Target, the Arm DNA-binding domain-containing protein from Flavobacteriaceae (possibly a single domain of it): MQTNSTFSVLFFTRKPRGKSKNHSVYARVTINGKCSEISLKRSVSLNNWDSHKGRALGNNEKARVLNLYLDRVYNKFLDCHKQLIEEGISL

Starting binder, a 124-residue nanobody: QVQLQESGGGLVQAGGSLRLSCAASEHTIIFYDLGWFRQAPGKEREFVAAIDAYGRSTYYADSVKGRFTISRDNAKRTQYLQMSSLKPEDTAVYYCAADLALEISTDPDEWDYWGQGTQVTVSS

The site combined a helical stretch of the target, from Tyr69 to Glu87, with neighbouring strands and loops. It offered hydrophobic side chains such as Val29, Ile38, Phe77 and Leu84 among charged ones such as Lys41, Arg72 and Lys76. The starting nanobody met it with all three binding loops, CDR1, CDR2 and CDR3. Residues are numbered sequentially along each chain, not by an antibody scheme. Every structure and binding outcome described here was computed, not measured.

The first round changed binder leucine 102 to lysine, and predicted binding stayed about the same. This CDR3 residue lay against target Arg72 both before and after. Lysine's long hydrocarbon stem may have stood in for leucine despite the nearby positive charge. The starting design was kept.

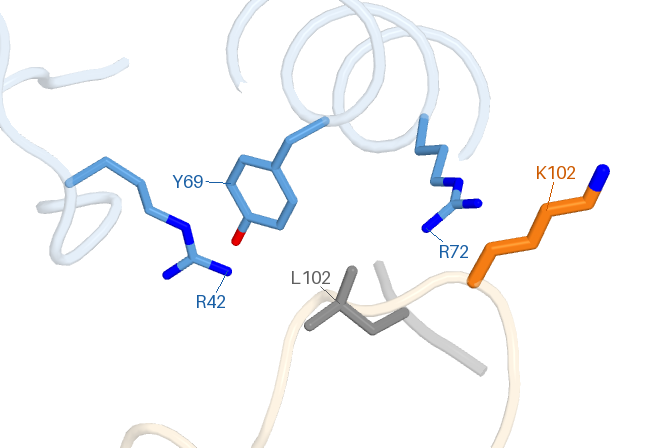
Leucine 102 to lysine beside target Arg42, Tyr69 and Arg72, with the old side chain gray, the new one orange and target residues blue. Throughout, dashed lines are the polar contacts of just the one model drawn; only those that persist from model to model count as bonds in the text.

Round two paired tyrosine 32 to lysine with aspartate 112 to serine, again with no real change in predicted binding. Either residue at CDR1 position 32 only grazed target Ile38. In CDR3, Ser112 hydrogen-bonded to target Lys41, against which the aspartate had rested. Binder Asp99 also formed a salt bridge with that lysine, but the new contacts brought no net benefit and neither mutation was kept.

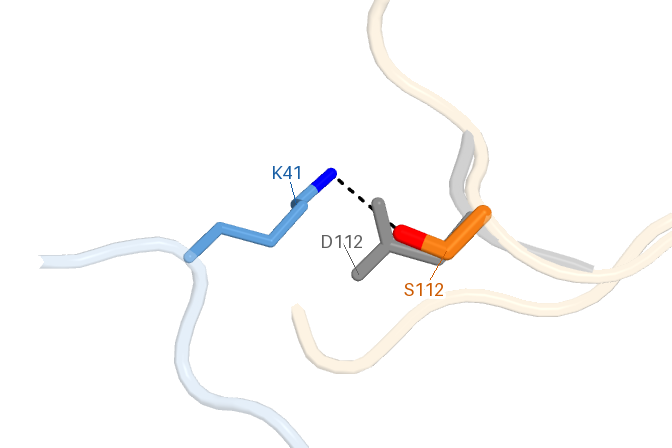
Aspartate 112 to serine near target Lys41, with the old binder laid onto the new pose.

Threonine 28 to histidine, in round three, was predicted to bind about as well as the starting design. This CDR1 position traded contact with target Ile38 for contact with Ser36, apparently an even exchange along the same strand.

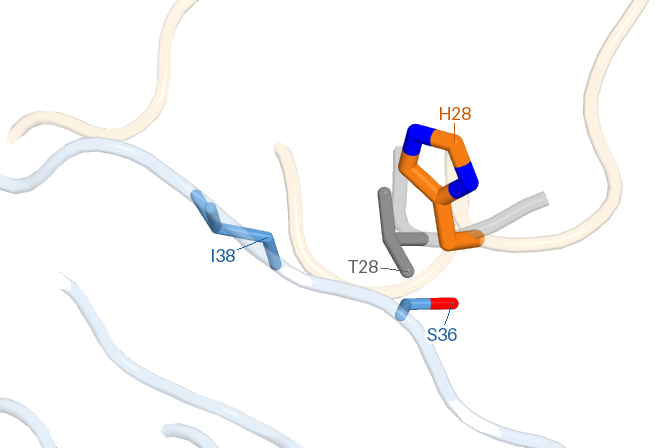
Threonine 28 to histidine, with target Ser36 and Ile38.

Round four took aspartate 112 to glycine and left predicted binding essentially level. Without a side chain, the position kept only a faint contact with target Lys41. Binder His27 gained target Leu91, while binder Phe31 lost target Ile31. The aspartate seemed to contribute little here.

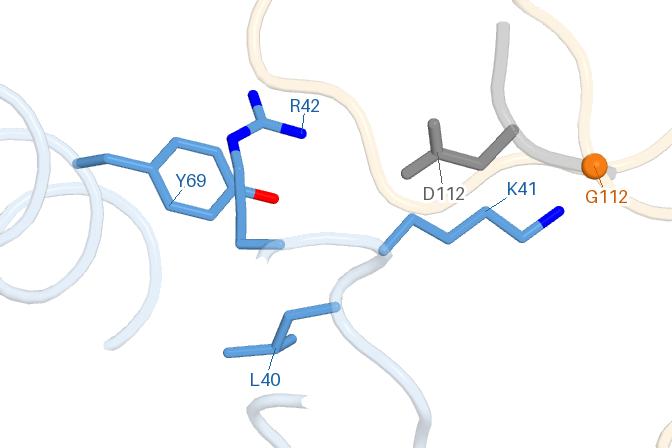
Aspartate 112 to glycine, with target Leu40, Lys41, Arg42 and Tyr69.

In round five, phenylalanine 31 to tyrosine made little difference to predicted binding. The CDR1 phenylalanine sat in a hydrophobic pocket of target Phe7, Val29, Ile31, Phe77 and Cys80. Tyrosine retained Val29, Phe77 and Cys80, so the pocket appeared to tolerate a hydroxyl without rewarding it.

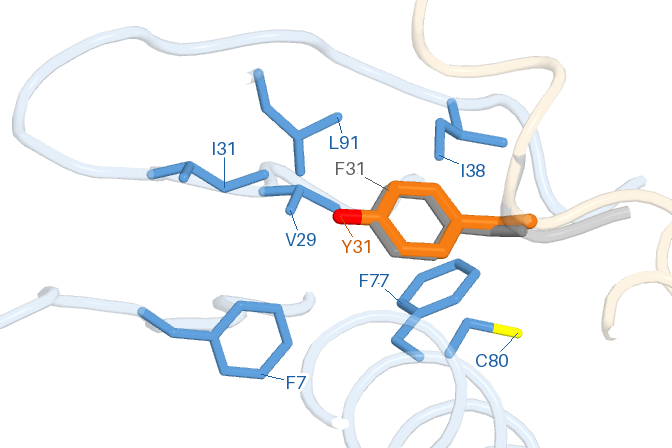
Phenylalanine 31 to tyrosine among target Val29, Phe77, Cys80 and their neighbours.

Leucine 102 to arginine followed in round six, and predicted binding was neither stronger nor weaker. Where leucine had rested on target Arg72, arginine merely brushed Arg72, Asn75 and Lys76. This positively charged patch gave it no firm partner.

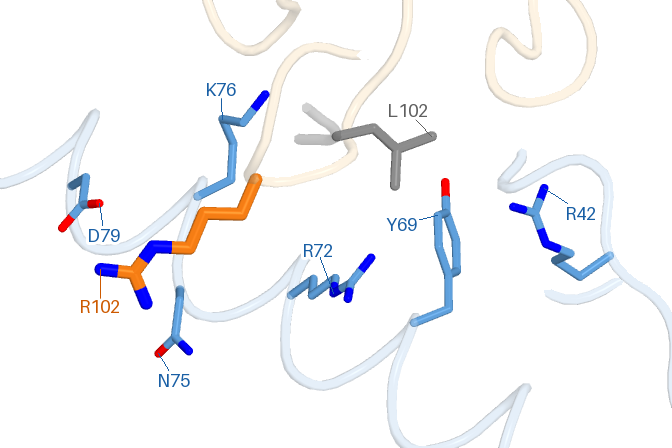
Leucine 102 to arginine near target Arg72, Asn75 and Lys76.

Round seven combined leucine 102 to glutamine with aspartate 112 to glutamine, for much the same predicted binding. Gln102 skimmed target Arg42, Tyr69 and Arg72. Gln112 stayed against target Lys41 and added a hydrogen bond to Ser39, and the salt bridge from binder Asp99 to Lys41 appeared again. The starting design remained the best design so far.

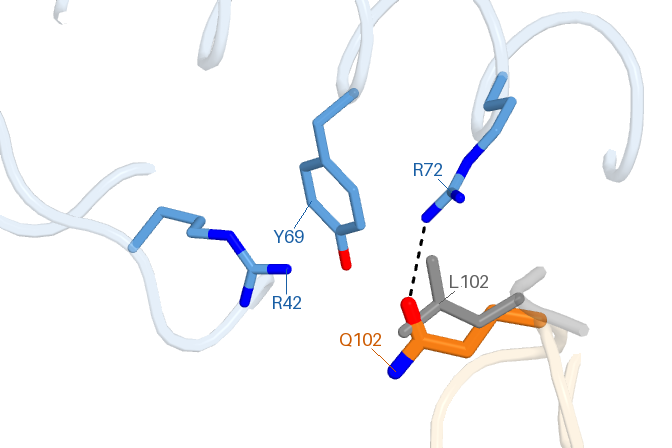
Leucine 102 to glutamine, with target Arg42, Tyr69 and Arg72.

With leucine 100 to phenylalanine, in round eight, predicted binding became far stronger. The CDR3 leucine had touched target Ile38 and Phe77. The ring kept both and also reached Leu40, Val73 and Lys76, probably filling a hydrophobic hollow between strand and helix more completely. Elsewhere, binder Thr28 gained target Ser36, Phe31 gained Ile38, and Asp99 formed its salt bridge with Lys41. This became the best design so far.

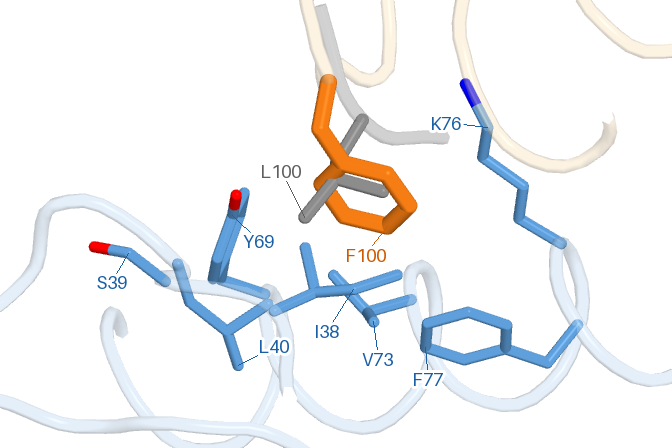
Leucine 100 to phenylalanine among target Ile38, Leu40, Val73, Lys76 and Phe77.

Round nine changed tyrosine 54 to serine, and the design was predicted to bind better. The CDR2 tyrosine had lain along the target helix at Lys76, Asp79, Cys80 and Gln83, whereas serine only brushed Gln83. Binder Arg56 picked up a hydrogen bond to Gln83, and Phe31 reached target Ser36. Removing the ring may have let the loops settle, though the contacts alone did not establish why. Ser54 was carried forward alongside Phe100.

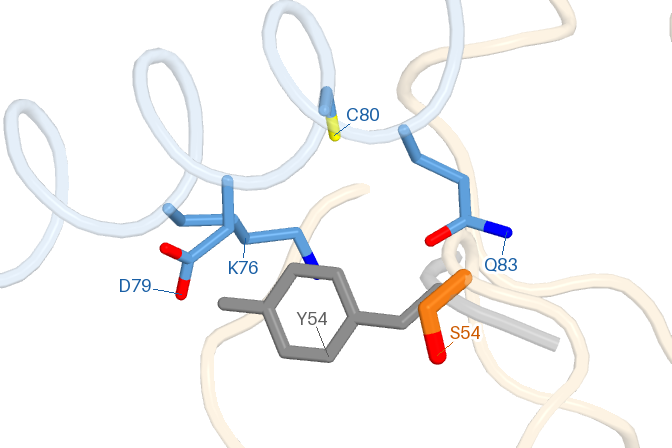
Tyrosine 54 to serine beside target Lys76, Asp79, Cys80 and Gln83.

Phenylalanine 31 to leucine and aspartate 33 to glutamate came together in round ten, and predicted binding was weaker. Leu31 held target Val29, Ile38, Phe77 and Cys80 but no longer reached Ile31 or Ser36. Glu33 preserved the aspartate's salt bridge with target Lys76, while binder Arg56 lost its hydrogen bond to Gln83. An underfilled pocket was a plausible cause, but the longer acid could also have mattered. Both were discarded.

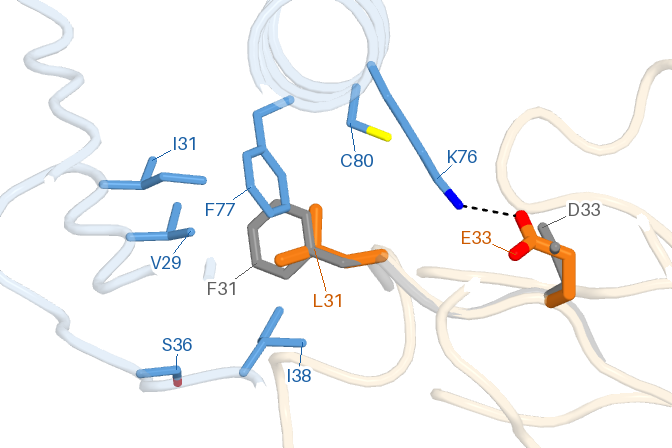
Phenylalanine 31 to leucine and aspartate 33 to glutamate, with target residues including Ile31, Ser36, Lys76 and Phe77.

Round eleven joined isoleucine 30 to tryptophan with arginine 56 to glycine, giving stronger predicted binding. In CDR1, the broad tryptophan ring kept isoleucine's contacts with target Leu84 and Leu91 and extended to Ile89. In CDR2, glycine gave up the hydrogen bond to target Gln83. Binder Ser54 met target Asp79, and framework Asn74 came against Leu84 and hydrogen-bonded to Glu87, although His27 left Leu91. Better hydrophobic coverage and a less bulky CDR2 could each have helped. Both mutations entered the best design so far.

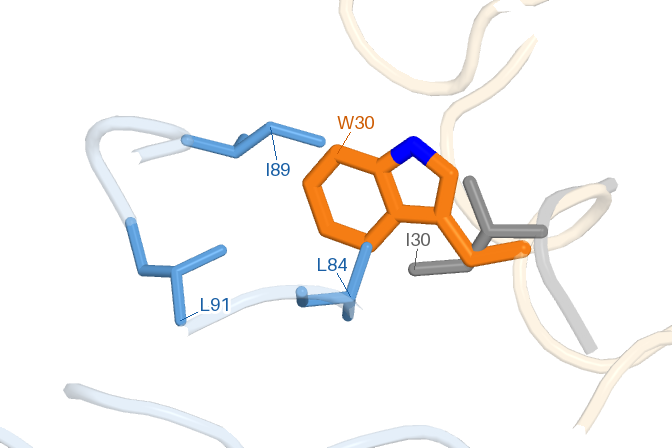
Isoleucine 30 to tryptophan, with target Leu84, Ile89 and Leu91.

Aspartate 52 to glutamate, in round twelve, left predicted binding about where it was. Neither acid at this CDR2 position made lasting contact with the target. Small shifts nearby, including a backbone hydrogen bond from binder Gly55 to target Gln83, yielded no advantage, and Asp52 stayed.

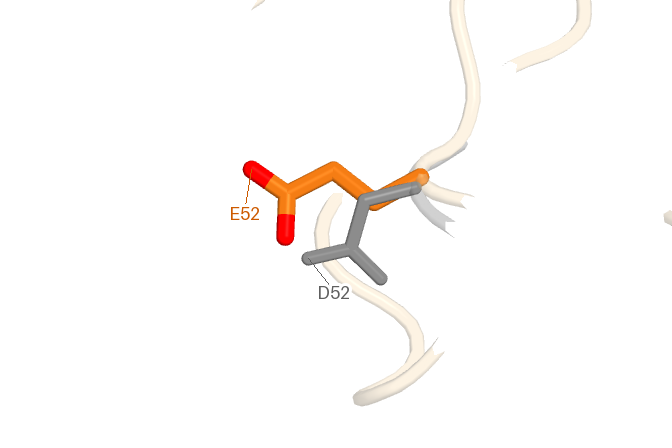
Aspartate 52 to glutamate, with no target residue close enough to be drawn.

Round thirteen changed leucine 102 to phenylalanine, which was predicted to bind worse. By now the leucine nestled against target Tyr69, Arg72, Val73 and Lys76. Phenylalanine touched the same residues, but binder Trp30 lost target Ile89 and Asn74 sat less closely against Glu87. The rigid ring may have nudged the nanobody out of position.

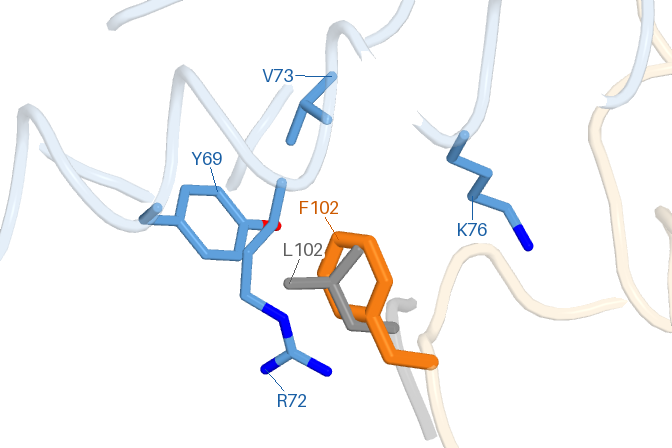
Leucine 102 to phenylalanine against target Tyr69, Arg72, Val73 and Lys76.

Predicted binding was far weaker after round fourteen's leucine 102 to tryptophan. The larger ring retained only target Tyr69 and Arg72. Across the interface, binder His27 lost its contact with target Lys34 and its hydrogen bonds to Ser36 and the Cys35 backbone. This suggested that the spot accepted flexible chains, as in earlier rounds, more readily than bulky rings. Leu102 stayed.

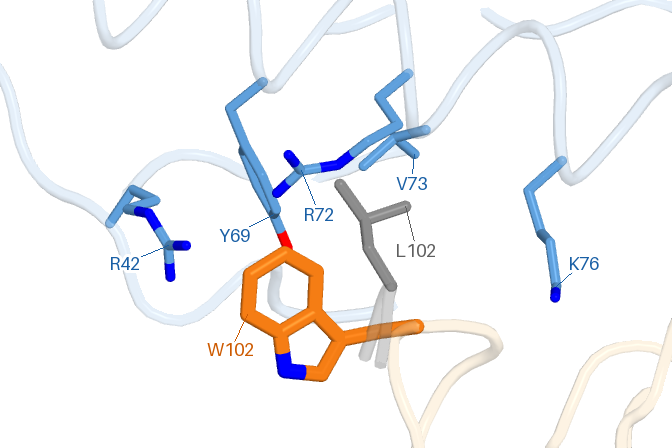
Leucine 102 to tryptophan, with target Arg42, Tyr69, Arg72, Val73 and Lys76.

In round fifteen, phenylalanine 31 to tryptophan produced no appreciable change in predicted binding. Tryptophan occupied the same pocket, additionally reached target Phe7 and Leu84, and hydrogen-bonded to Ser36. The contacts did not explain why this earned nothing, and Phe31 was retained.

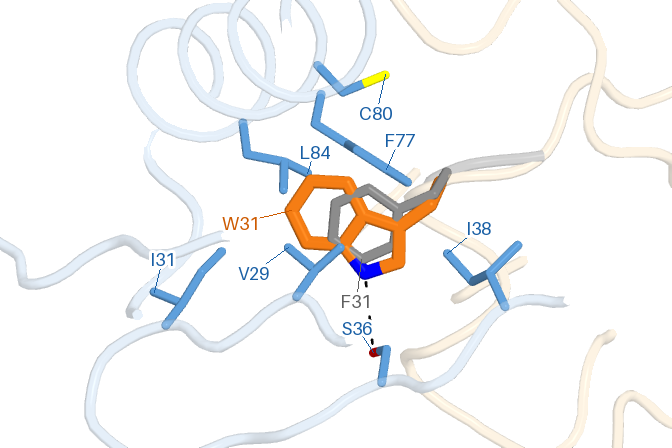
Phenylalanine 31 to tryptophan among target Val29, Ile31, Ser36, Ile38, Phe77, Cys80 and Leu84.

Round sixteen paired aspartate 99 to glutamate with leucine 102 to glycine, and the design was predicted to bind far worse. Glu99 lost the salt bridge with target Lys41 despite carrying the same charge. Gly102 gave up leucine's seat on the helix and just grazed Lys76. Binder His27 also lost target Lys34 and Cys35. Either mutation could have been responsible, and neither was kept.

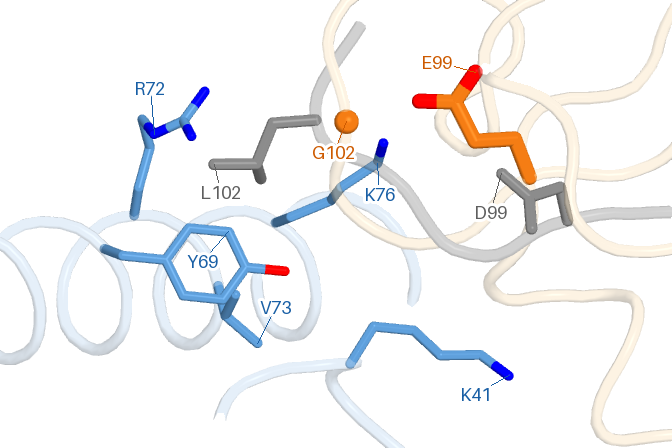
Aspartate 99 to glutamate and leucine 102 to glycine, with target Lys41, Tyr69, Arg72, Val73 and Lys76.

The best design overall came from round eleven and carried Trp30, Ser54, Gly56 and Phe100. Its interface was modelled with confidence, and it was predicted to bind far better than the starting nanobody.

Final binder: QVQLQESGGGLVQAGGSLRLSCAASEHTIWFYDLGWFRQAPGKEREFVAAIDASGGSTYYADSVKGRFTISRDNAKRTQYLQMSSLKPEDTAVYYCAADFALEISTDPDEWDYWGQGTQVTVSS

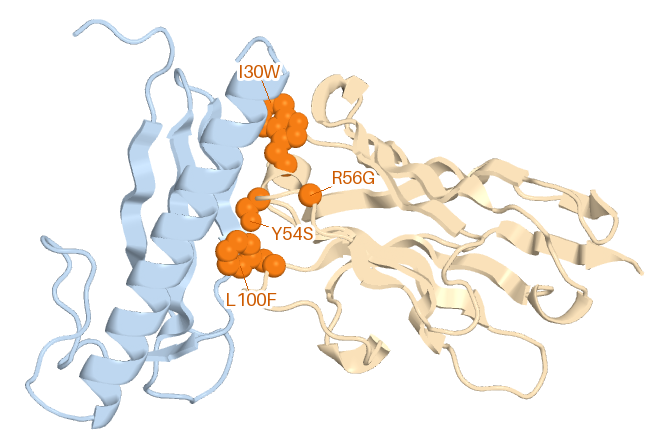
The final complex, with the target pale blue, the binder pale orange and side chains that differ from the start as orange spheres.

The predictions favored a binder that covered this target's hydrophobic surface with well-placed aromatic rings. The clearest case was phenylalanine at binder position 100, between target Ile38, Leu40, Val73 and Phe77. Any of the aromatics tried at 31 suited the pocket around target Val29 and Cys80. Tryptophan at 30 covered target Leu84, Ile89 and Leu91, though its benefit was seen only together with Gly56. Near target Asp79 and Gln83, a small serine at 54 was preferred to tyrosine.

Polar contacts framed this core in the final model: binder Asp33 with target Lys76, Asp99 with Lys41, His27 with the strand at Cys35 and Ser36, and Asn74 with Glu87. Position 112 tolerated several replacements, and extra hydrogen bonds alone did not ensure stronger predicted binding. At 102, the predictions favored keeping leucine and avoiding aromatic rings. They also argued against pairing Leu31 with Glu33, or Glu99 with Gly102, each of which shrank a hydrophobic side chain while lengthening an acid.